Designing a minibinder for a GyrI-like protein

A tyrosine on one of the target's helices meets both a loop and a helix of a 75-residue minibinder. The target is a GyrI-like small molecule binding domain-containing protein from Reichenbachiella. All structures and binding effects here are computed rather than measured, and they could be mistaken.

Target sequence: MEKINLIKEYPAYYKANGNPVEIEVEQINCLTISGIGAPDGASFQNSIGALYAVAYTVKKYSTSDQRDFVVPKLEAFWWVEEGLVFEETPQEDWHWQLMIRMPEFVTNDPVDQAVEEVIKKKQIVLANEVQLKPIHEGKSVQVLHKGSYDEEGPSINKIMEYMKINGLQMNGHHHEIYISDPTKTPEEKLKTIIRYAVK

Starting binder: QMIMFNLNEKNVDLFLMYLKAVQIFEDPSLSDSEKRRKVREYVQIVEDILKTVTDPELRKQKEEFRKYMQDLLAQ

Predicted structure:
């Protein structure tokens, strides 16, 4: 059985450089769960658990048609309430949408079935909040951030400077794609793609 | 405490058991003895899984996870 590996099939989506580049991001379908709270808090961690429980249940169903796939990297949109900035907002007030990209053949029916199974068999009621959604960033600017999440300021500034020089404006929320596994990678070697949709 | 992001087929169930153990331990409606009994049940599940694991990296991750759960019981 051949596994679909989105990371290998879409290298432009999953690879970035230390210098900002403009890319065009096609519409994708993602399992999503949204919430508010600090990354080390229960809401965020339980949402990761629910998201992955559903993702691996969908993967289990997909084997029947020789359409097995590799579950790709975790992603998140992050934002704060209008009029605020991240630096002055307590982390418990940060908004997020956690996402795992799905192959195109994954539709709502297997996702709905997976949600029901996760609730019944694993007792994870939060799985009710997992949805398959289309996400379309379109024209975007991205950069590879190397280092801890606390040190993203310089990487974000590179994107903002690129946008200013090129006459681009933000057209979406702060987006992170977590390339490195933080449990296996020293903080200074973590790799995270930072992306913003632009117009 | 570092939280695992990149879950795979082999460790997702362990992470879910960790989350349930933490939820049980923090549940104010349960007595201390009920909390400890339920967490010990999850530790035993991890030990049974460890008996069958041959992948050294996965075994190391499961042992670290089990230690974390045992530290919860020691509080």
């Amino acid at each position: 059985m051949e596994k679909i590996n989105l990371i290998k099939e879409y290298p432009a989506y999953y690879k970035a450089n230390g210098n900002p580049v403009e890319i065009e991001v096609e519409q994708i379908n993602c399992l999503t769960i949204s919430g508010i709270g600090a990354p080390d808090g229960a809401s965020f961690q339980n949402s990761i658990g629910a998201l992955y429980a559903v993702a691996y249940t969908v993967k289990k169903y997909s084997t029947s048609d020789q359409r097995d796939f590799v579950v790709p990297k975790l992603e998140a949109f992050w934002w704060v309430e209008e009029g605020l900035v991240f630096e002055e907002t307590p982390q418990e007030d940060w908004h997020w949408q956690l996402m795992i990209r799905m192959p195109e053949f994954v539709t709502n029916d297997p996702v709905d079935q997976a949600v029901e199974e996760v609730i019944k068999k694993k007792q994870i009621v939060l799985a009710n909040e997992v949805q398959l959604k289309p996400i379309h960033e379109g024209k975007s600017v991205q950069v590879l951030h190397k280092g801890s999440y606390d040190e993203e300021g310089p990487s974000i500034n590179k994107i903002m400077e690129y946008m200013k020089i090129n006459g681009l404006q933000m057209n979406g929320h702060h987006h992170e794609i977590y390339i490195s596994d933080p449990t296996k990678t020293p903080e200074e070697k973590l790799k995270t793609i930072i992306r913003y949709a632009v117009k | 405490q570092m939280i695992m992001f990149n879950l795979n087929e082999k460790n997702v169930d362990l992470f879910l058991m960790y989350l349930k153990a933490v939820q049980i331990f923090e549940d104010p409606s349960l007595s201390d003895s009920e909390k400890r009994r339920k967490v010990r049940e999850y530790v035993q599940i991890v030990e049974d899984i460890l008996k069958t694991v041959t992948d050294p990296e996965l075994r190391k991750q499961k042992e670290e996870f089990r230690k974390y759960m045992q530290d919860l019981l020691a509080q």

That tyrosine is target Y52. At the start, binder L7 and V12 rest against it, while binder F5 lies against target I48, L74 and P182. The binder's first helix runs along the target from Y56 toward Q45, and its third helix passes target K184. Every swap below is made in the binder, on the best design so far.

1. How is M2L expected to bind compared with the starting design? Result: Likely about as well. Binder M2, in the opening loop, has no steady partner, and leucine only grazes target Q45. Binder F5 gains contact with target Y149 while binder I3 leaves target Q45. The starting design stays.

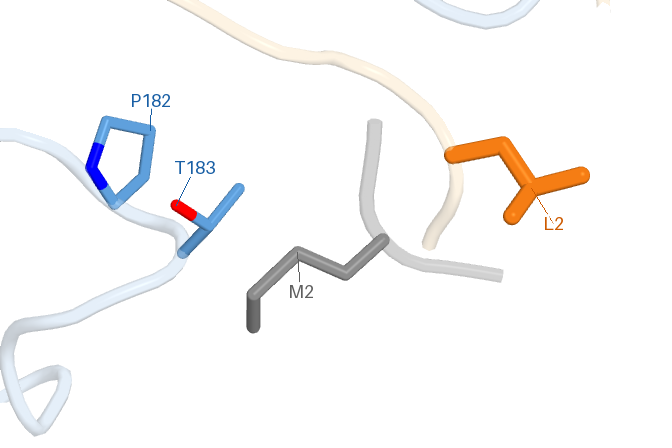
M2L beside target P182 and T183, with the old side chain gray, the new one orange and target residues blue. These views use one predicted model apiece and draw its polar contacts as dashes; the description keeps to bonds found in a majority of the models.

2. What would you expect from N6K+Q61A? Result: Expect weaker binding, most likely. Binder N6 sits in the loop, lightly touching target residues that include Y52, K73 and D181, while Q61 in the third helix brushes target K184. The variant cannot be placed reliably and is dropped. A long, positive lysine may fit poorly where asparagine sits, but neither swap is tested alone.

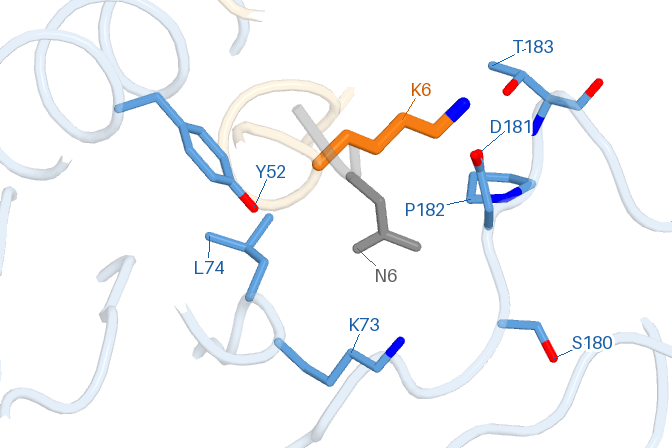
N6K laid onto the earlier pose, near target Y52, K73, L74 and D181.

3. Where does E9S stand against the best design so far? Result: Behind it in predicted binding. Binder E9, a loop residue, lies against target Y56 and forms a salt bridge with target K59. With serine, no dependable bound arrangement emerges, plausibly because it has neither glutamate's reach nor its charge. E9 stays.

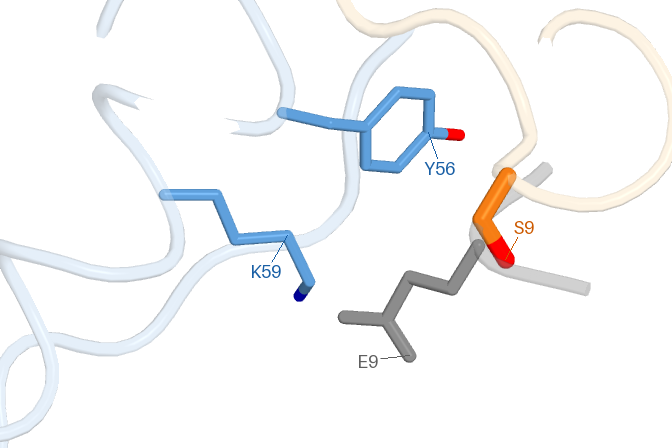
E9S laid onto the earlier pose, with target Y56 and K59.

4. Is N8S+L58Y predicted to bind more strongly? Result: No, it appears comparable. Binder loop position 8 skims target Y56 with either side chain, and position 58 in the third helix has no steady target contact either way. Binder F5 gains target Y149, while binder E9 loses its packing and salt bridge with target K59. Neither swap is kept.

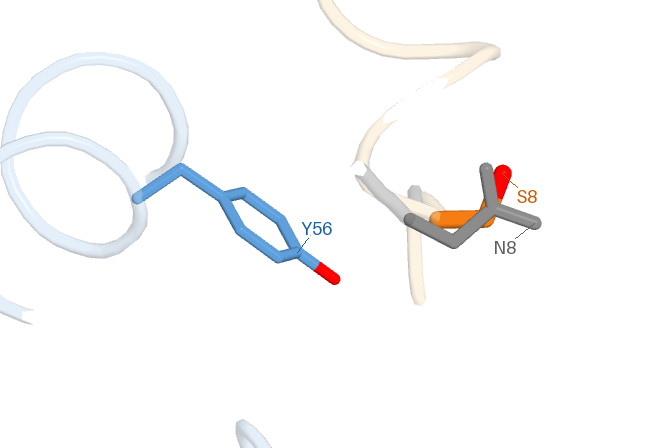
N8S beside target Y56.

5. What is the expected outcome of N6T+L16Y? Result: Binding is likely impaired. Binder L16, in the first helix, nestles against target G49, A53, K122 and I124, and binder N6 makes its light loop contacts. The variant's position on the target is uncertain. Tyrosine may be too bulky, or branched threonine may disturb the loop, and this pair cannot separate the two. Both are dropped.

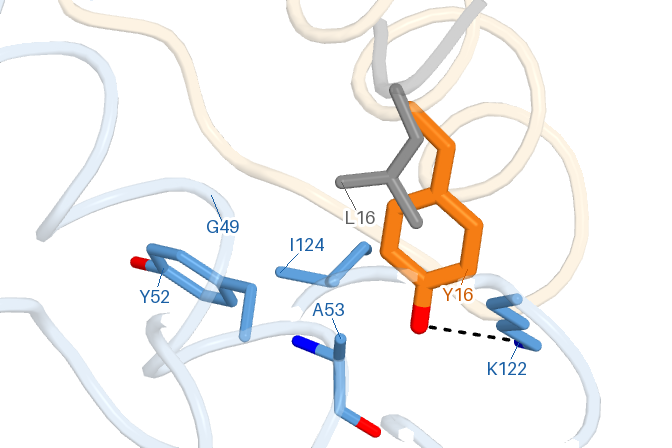
L16Y among target G49, Y52, A53, K122 and I124.

6. What would you expect if I3F+Q23N were applied? Result: Expect stronger binding, probably. In the binder's loop, I3 rests on target Q45, whereas the larger phenylalanine lies against target D40. In the first helix, N23 keeps the hydrogen bond that Q23 makes to target N46, using a shorter amide side chain. Either swap could be responsible, and both carry forward.

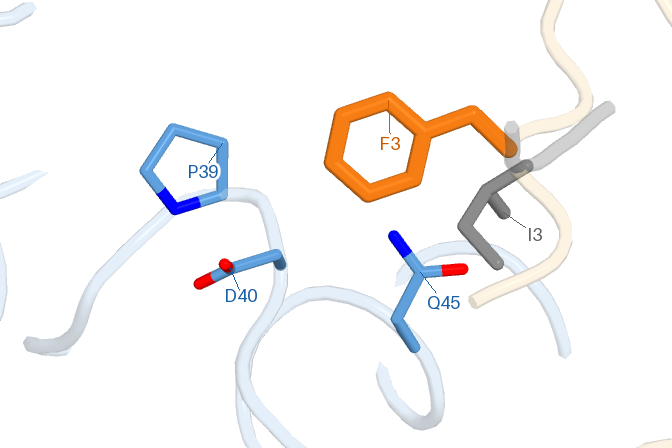
I3F with target P39, D40 and Q45.

7. Where does L7P+E64M stand against the best design so far? Result: Far ahead in predicted binding. Like leucine, binder P7 presses against target Y52 and has a backbone hydrogen bond to target Y56, and its ring may stiffen the loop. In the third helix, E64 has no steady partner, but nonpolar M64 reaches target T183. The gain belongs to the pair, and comes although binder N6 loses a hydrogen bond to the target Y178 backbone and binder E9 loses its salt bridge. Both swaps carry forward.

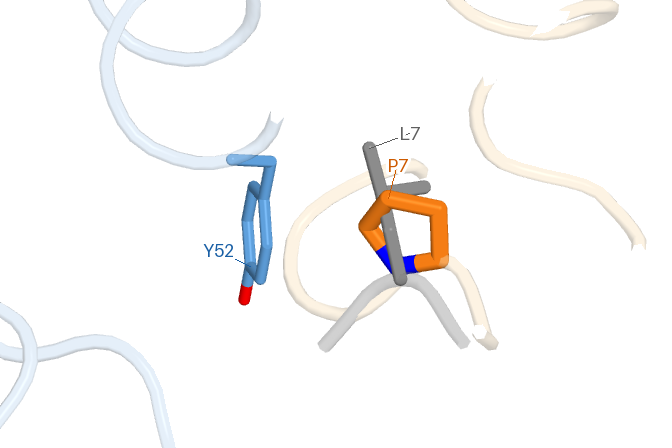
L7P beside target Y52.

8. Is D13N predicted to bind more strongly? Result: No, it appears to bind far more weakly. Binder D13, in the first helix, forms a salt bridge with target K122, and the variant has no reliable placement. Asparagine is nearly the same size but neutral, which suggests that the negative charge is what matters. D13 stays.

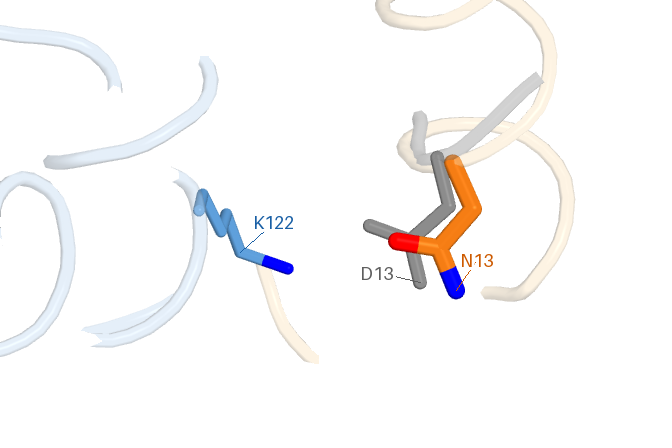
D13N laid onto the earlier pose, with target K122.

9. How is F3I expected to compare with the best design so far? Result: Binding is likely comparable. In that design, binder F3 rests on target T183, while the restored isoleucine only brushes target Q45 and I48. The ring seems dispensable here, hinting that Q23N contributes to the gain in design 6, though the binder has changed since. F3 stays.

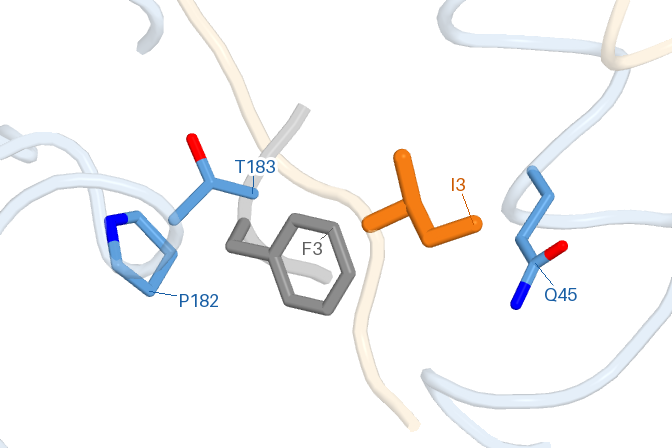
F3I with target Q45, P182 and T183.

10. What would you expect from E9Q+E26A? Result: Expect much weaker binding, most likely. Binder E9 lies along target Y56 and K59, whereas E26 in the first helix just grazes target A42. No trustworthy complex emerges. Given design 3, losing the charge at position 9 is the likelier cause, although its salt bridge is absent from the best design so far and E26A may contribute. Both are dropped.

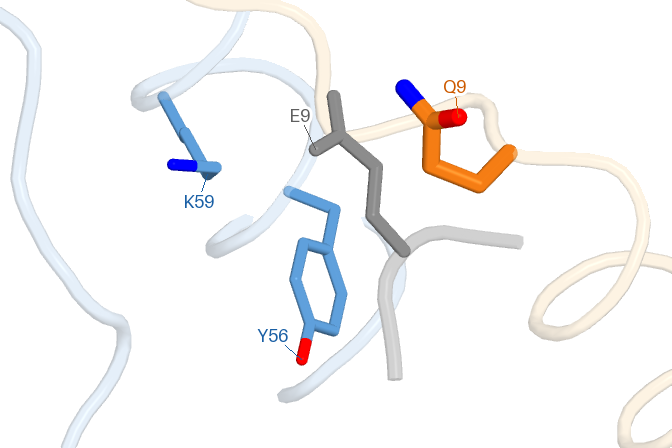
E9Q laid onto the earlier pose, with target Y56 and K59.

11. Where does P7A+E26D stand against the best design so far? Result: Level with it in predicted binding. Binder A7 preserves the packing against target Y52 and the backbone hydrogen bond to target Y56, so proline's ring may not be essential. Binder D26 gives up a faint contact with target A42, while the loop gains contacts with target D40, Y178 and T183. Neither swap is kept.

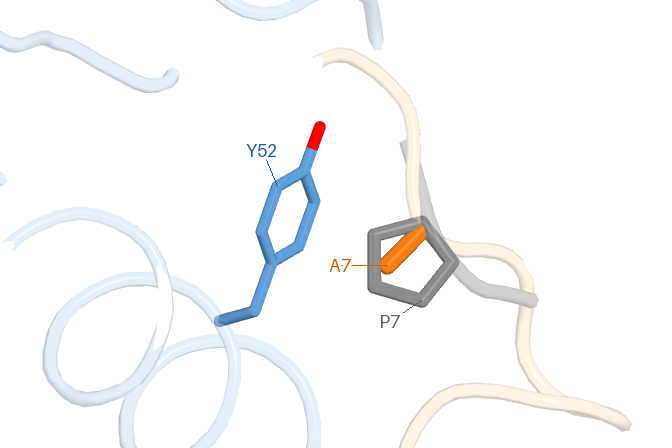
P7A beside target Y52.

12. Is L16Y alone predicted to bind more strongly? Result: No, it appears far weaker. Binder L16 fits against target G49, A53 and I124, a nonpolar patch, and with tyrosine the binder cannot be placed with confidence. The ring may be too large, or its hydroxyl may lack a partner. L16 stays.

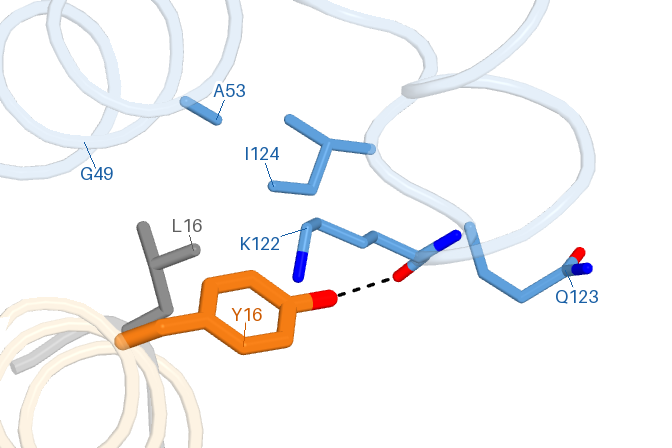
L16Y among target G49, A53, K122, Q123 and I124.

13. What is the expected outcome of L16F? Result: Binding is likely to be severely impaired. Leucine's fit against target G49, A53 and I124 again gives way to an uncertain placement. Phenylalanine has no hydroxyl, so the bulk and flat shape of an aromatic ring are the likelier problem in both variants. Binder L16 stays.

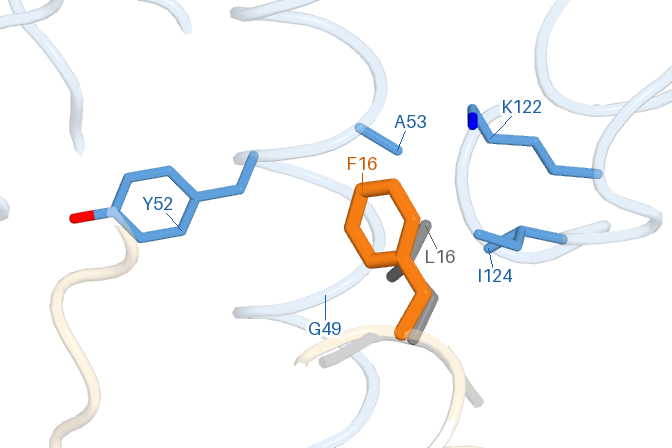
L16F among target G49, Y52, A53, K122 and I124.

14. What would you expect if E9D+M64Q were applied? Result: Expect far weaker binding, probably. Binder E9 contacts target Y56 and K59, binder M64 contacts target T183, and the variant yields no dependable arrangement. Aspartate keeps the charge but is shorter, so reach may matter at position 9. The polar glutamine at 64 may share the blame. Both are dropped.

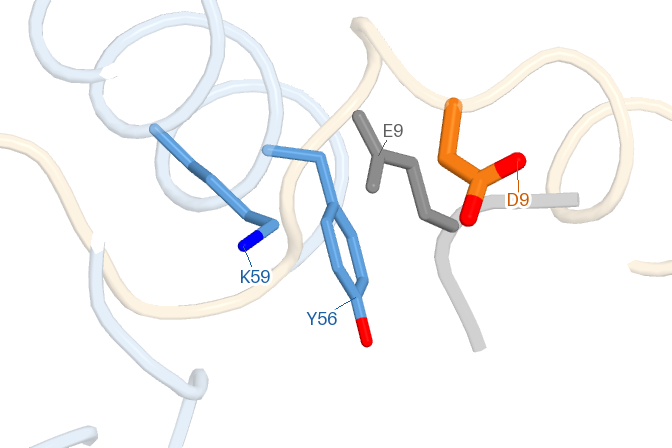
E9D laid onto the earlier pose, with target Y56 and K59.

15. Where does E57D stand against the best design so far? Result: About level in predicted binding. Binder E57, in the third helix, by now only skims target K184, and the shorter aspartate has no steady partner. So light a contact seems to matter little. E57 stays.

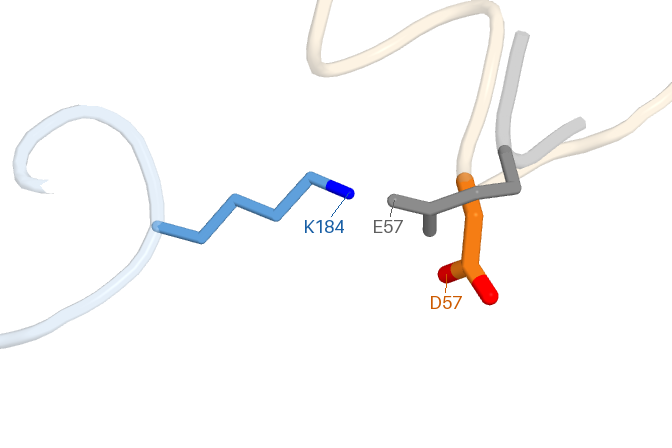
E57D beside target K184.

16. Is N11E predicted to bind more strongly? Result: Yes, it appears to. Binder N11, in the first helix, has no steady target contact, but glutamate forms a salt bridge with target K184. Binder F3 and M4 also gain backbone hydrogen bonds to target T183, and F3 settles against target D40. The new charge pair may help seat the binder against this target loop. N11E carries forward.

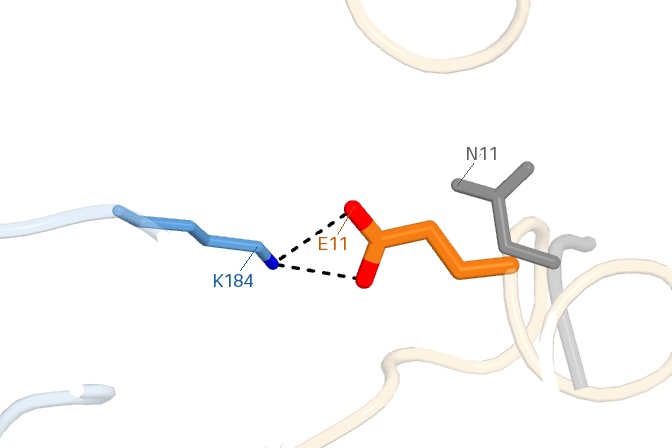
N11E beside target K184.

17. How is P7F+N8S expected to compare with the best design so far? Result: Binding is likely much weaker. Binder F7 keeps proline's contacts with target Y52 and Y56, and binder S8 still grazes Y56 but no longer target K184. Binder F3 moves from target D40 to P39 and Y149, and binder F3 and M4 lose their backbone hydrogen bonds to target T183. Since N8S is tolerated in design 4, the bulky ring at 7 is the likelier cause. Neither swap is kept.

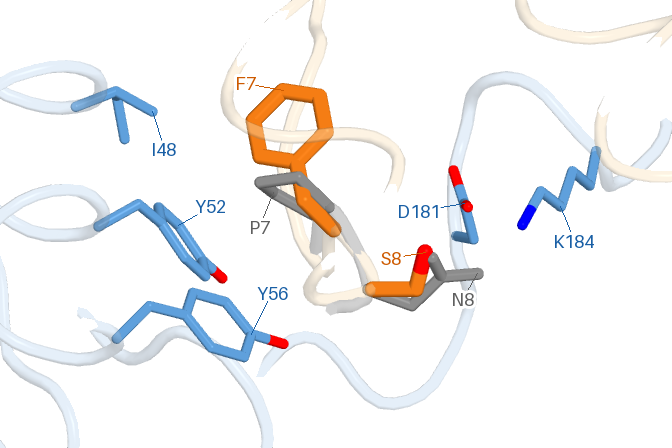
P7F+N8S with target I48, Y52, Y56, D181 and K184.

18. What would you expect from N23E+M64Q? Result: Expect weaker binding, most likely. Binder E23 loses asparagine's hydrogen bond to target N46. Binder Q64 trades methionine's packing against target T183 for a hydrogen bond to its backbone, while binder F3 and M4 lose their own bonds to that residue. Either swap could account for the decline, and both are dropped.

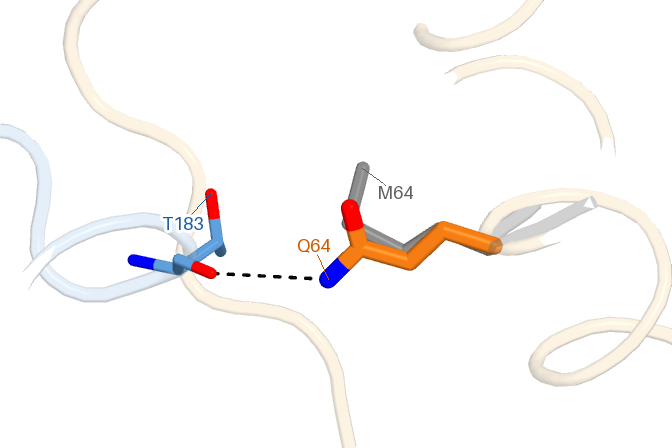
M64Q beside target T183.

The best design overall is design 16, which differs from the start by I3F+L7P+N11E+Q23N+E64M. It is predicted to bind far better than the start, and its interface is modelled with confidence.

Final binder: QMFMFNPNEKEVDLFLMYLKAVNIFEDPSLSDSEKRRKVREYVQIVEDILKTVTDPELRKQKEMFRKYMQDLLAQ

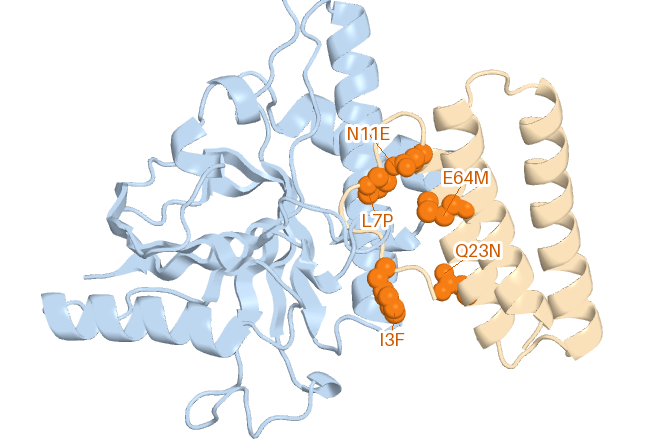
The whole final complex, with the target pale blue, the binder pale orange and the side chains that differ from the start as orange spheres.

The predictions favor a binder loop that lies closely along the target. Binder F5, never varied, sets its ring among target F44, I48, L74, Y149, Y178 and P182, while binder N6 hydrogen-bonds to target Y52 and the backbones of L74 and Y178. Position 7 suits proline, and apparently alanine, against target Y52. Position 9 favors glutamate beside target Y56 and K59, since every design that replaces it falls behind.

In the binder's helices, the predictions favor acidic side chains at 11 and 13, facing target K184 and K122 respectively. They favor leucine at 16, within a nonpolar strip that includes binder V12, F15 and L19. A neutral amide at 23 for target N46 and methionine at 64 for target T183 also look useful, though that evidence comes from paired swaps.

Binder positions 2, 3, 57 and 58 appear tolerant of the swaps tried. The predictions argue most clearly against an aromatic ring at 16, loss of the charge at 13 and serine at 9, and more tentatively against a bulky ring at 7 or replacing the asparagine at 6.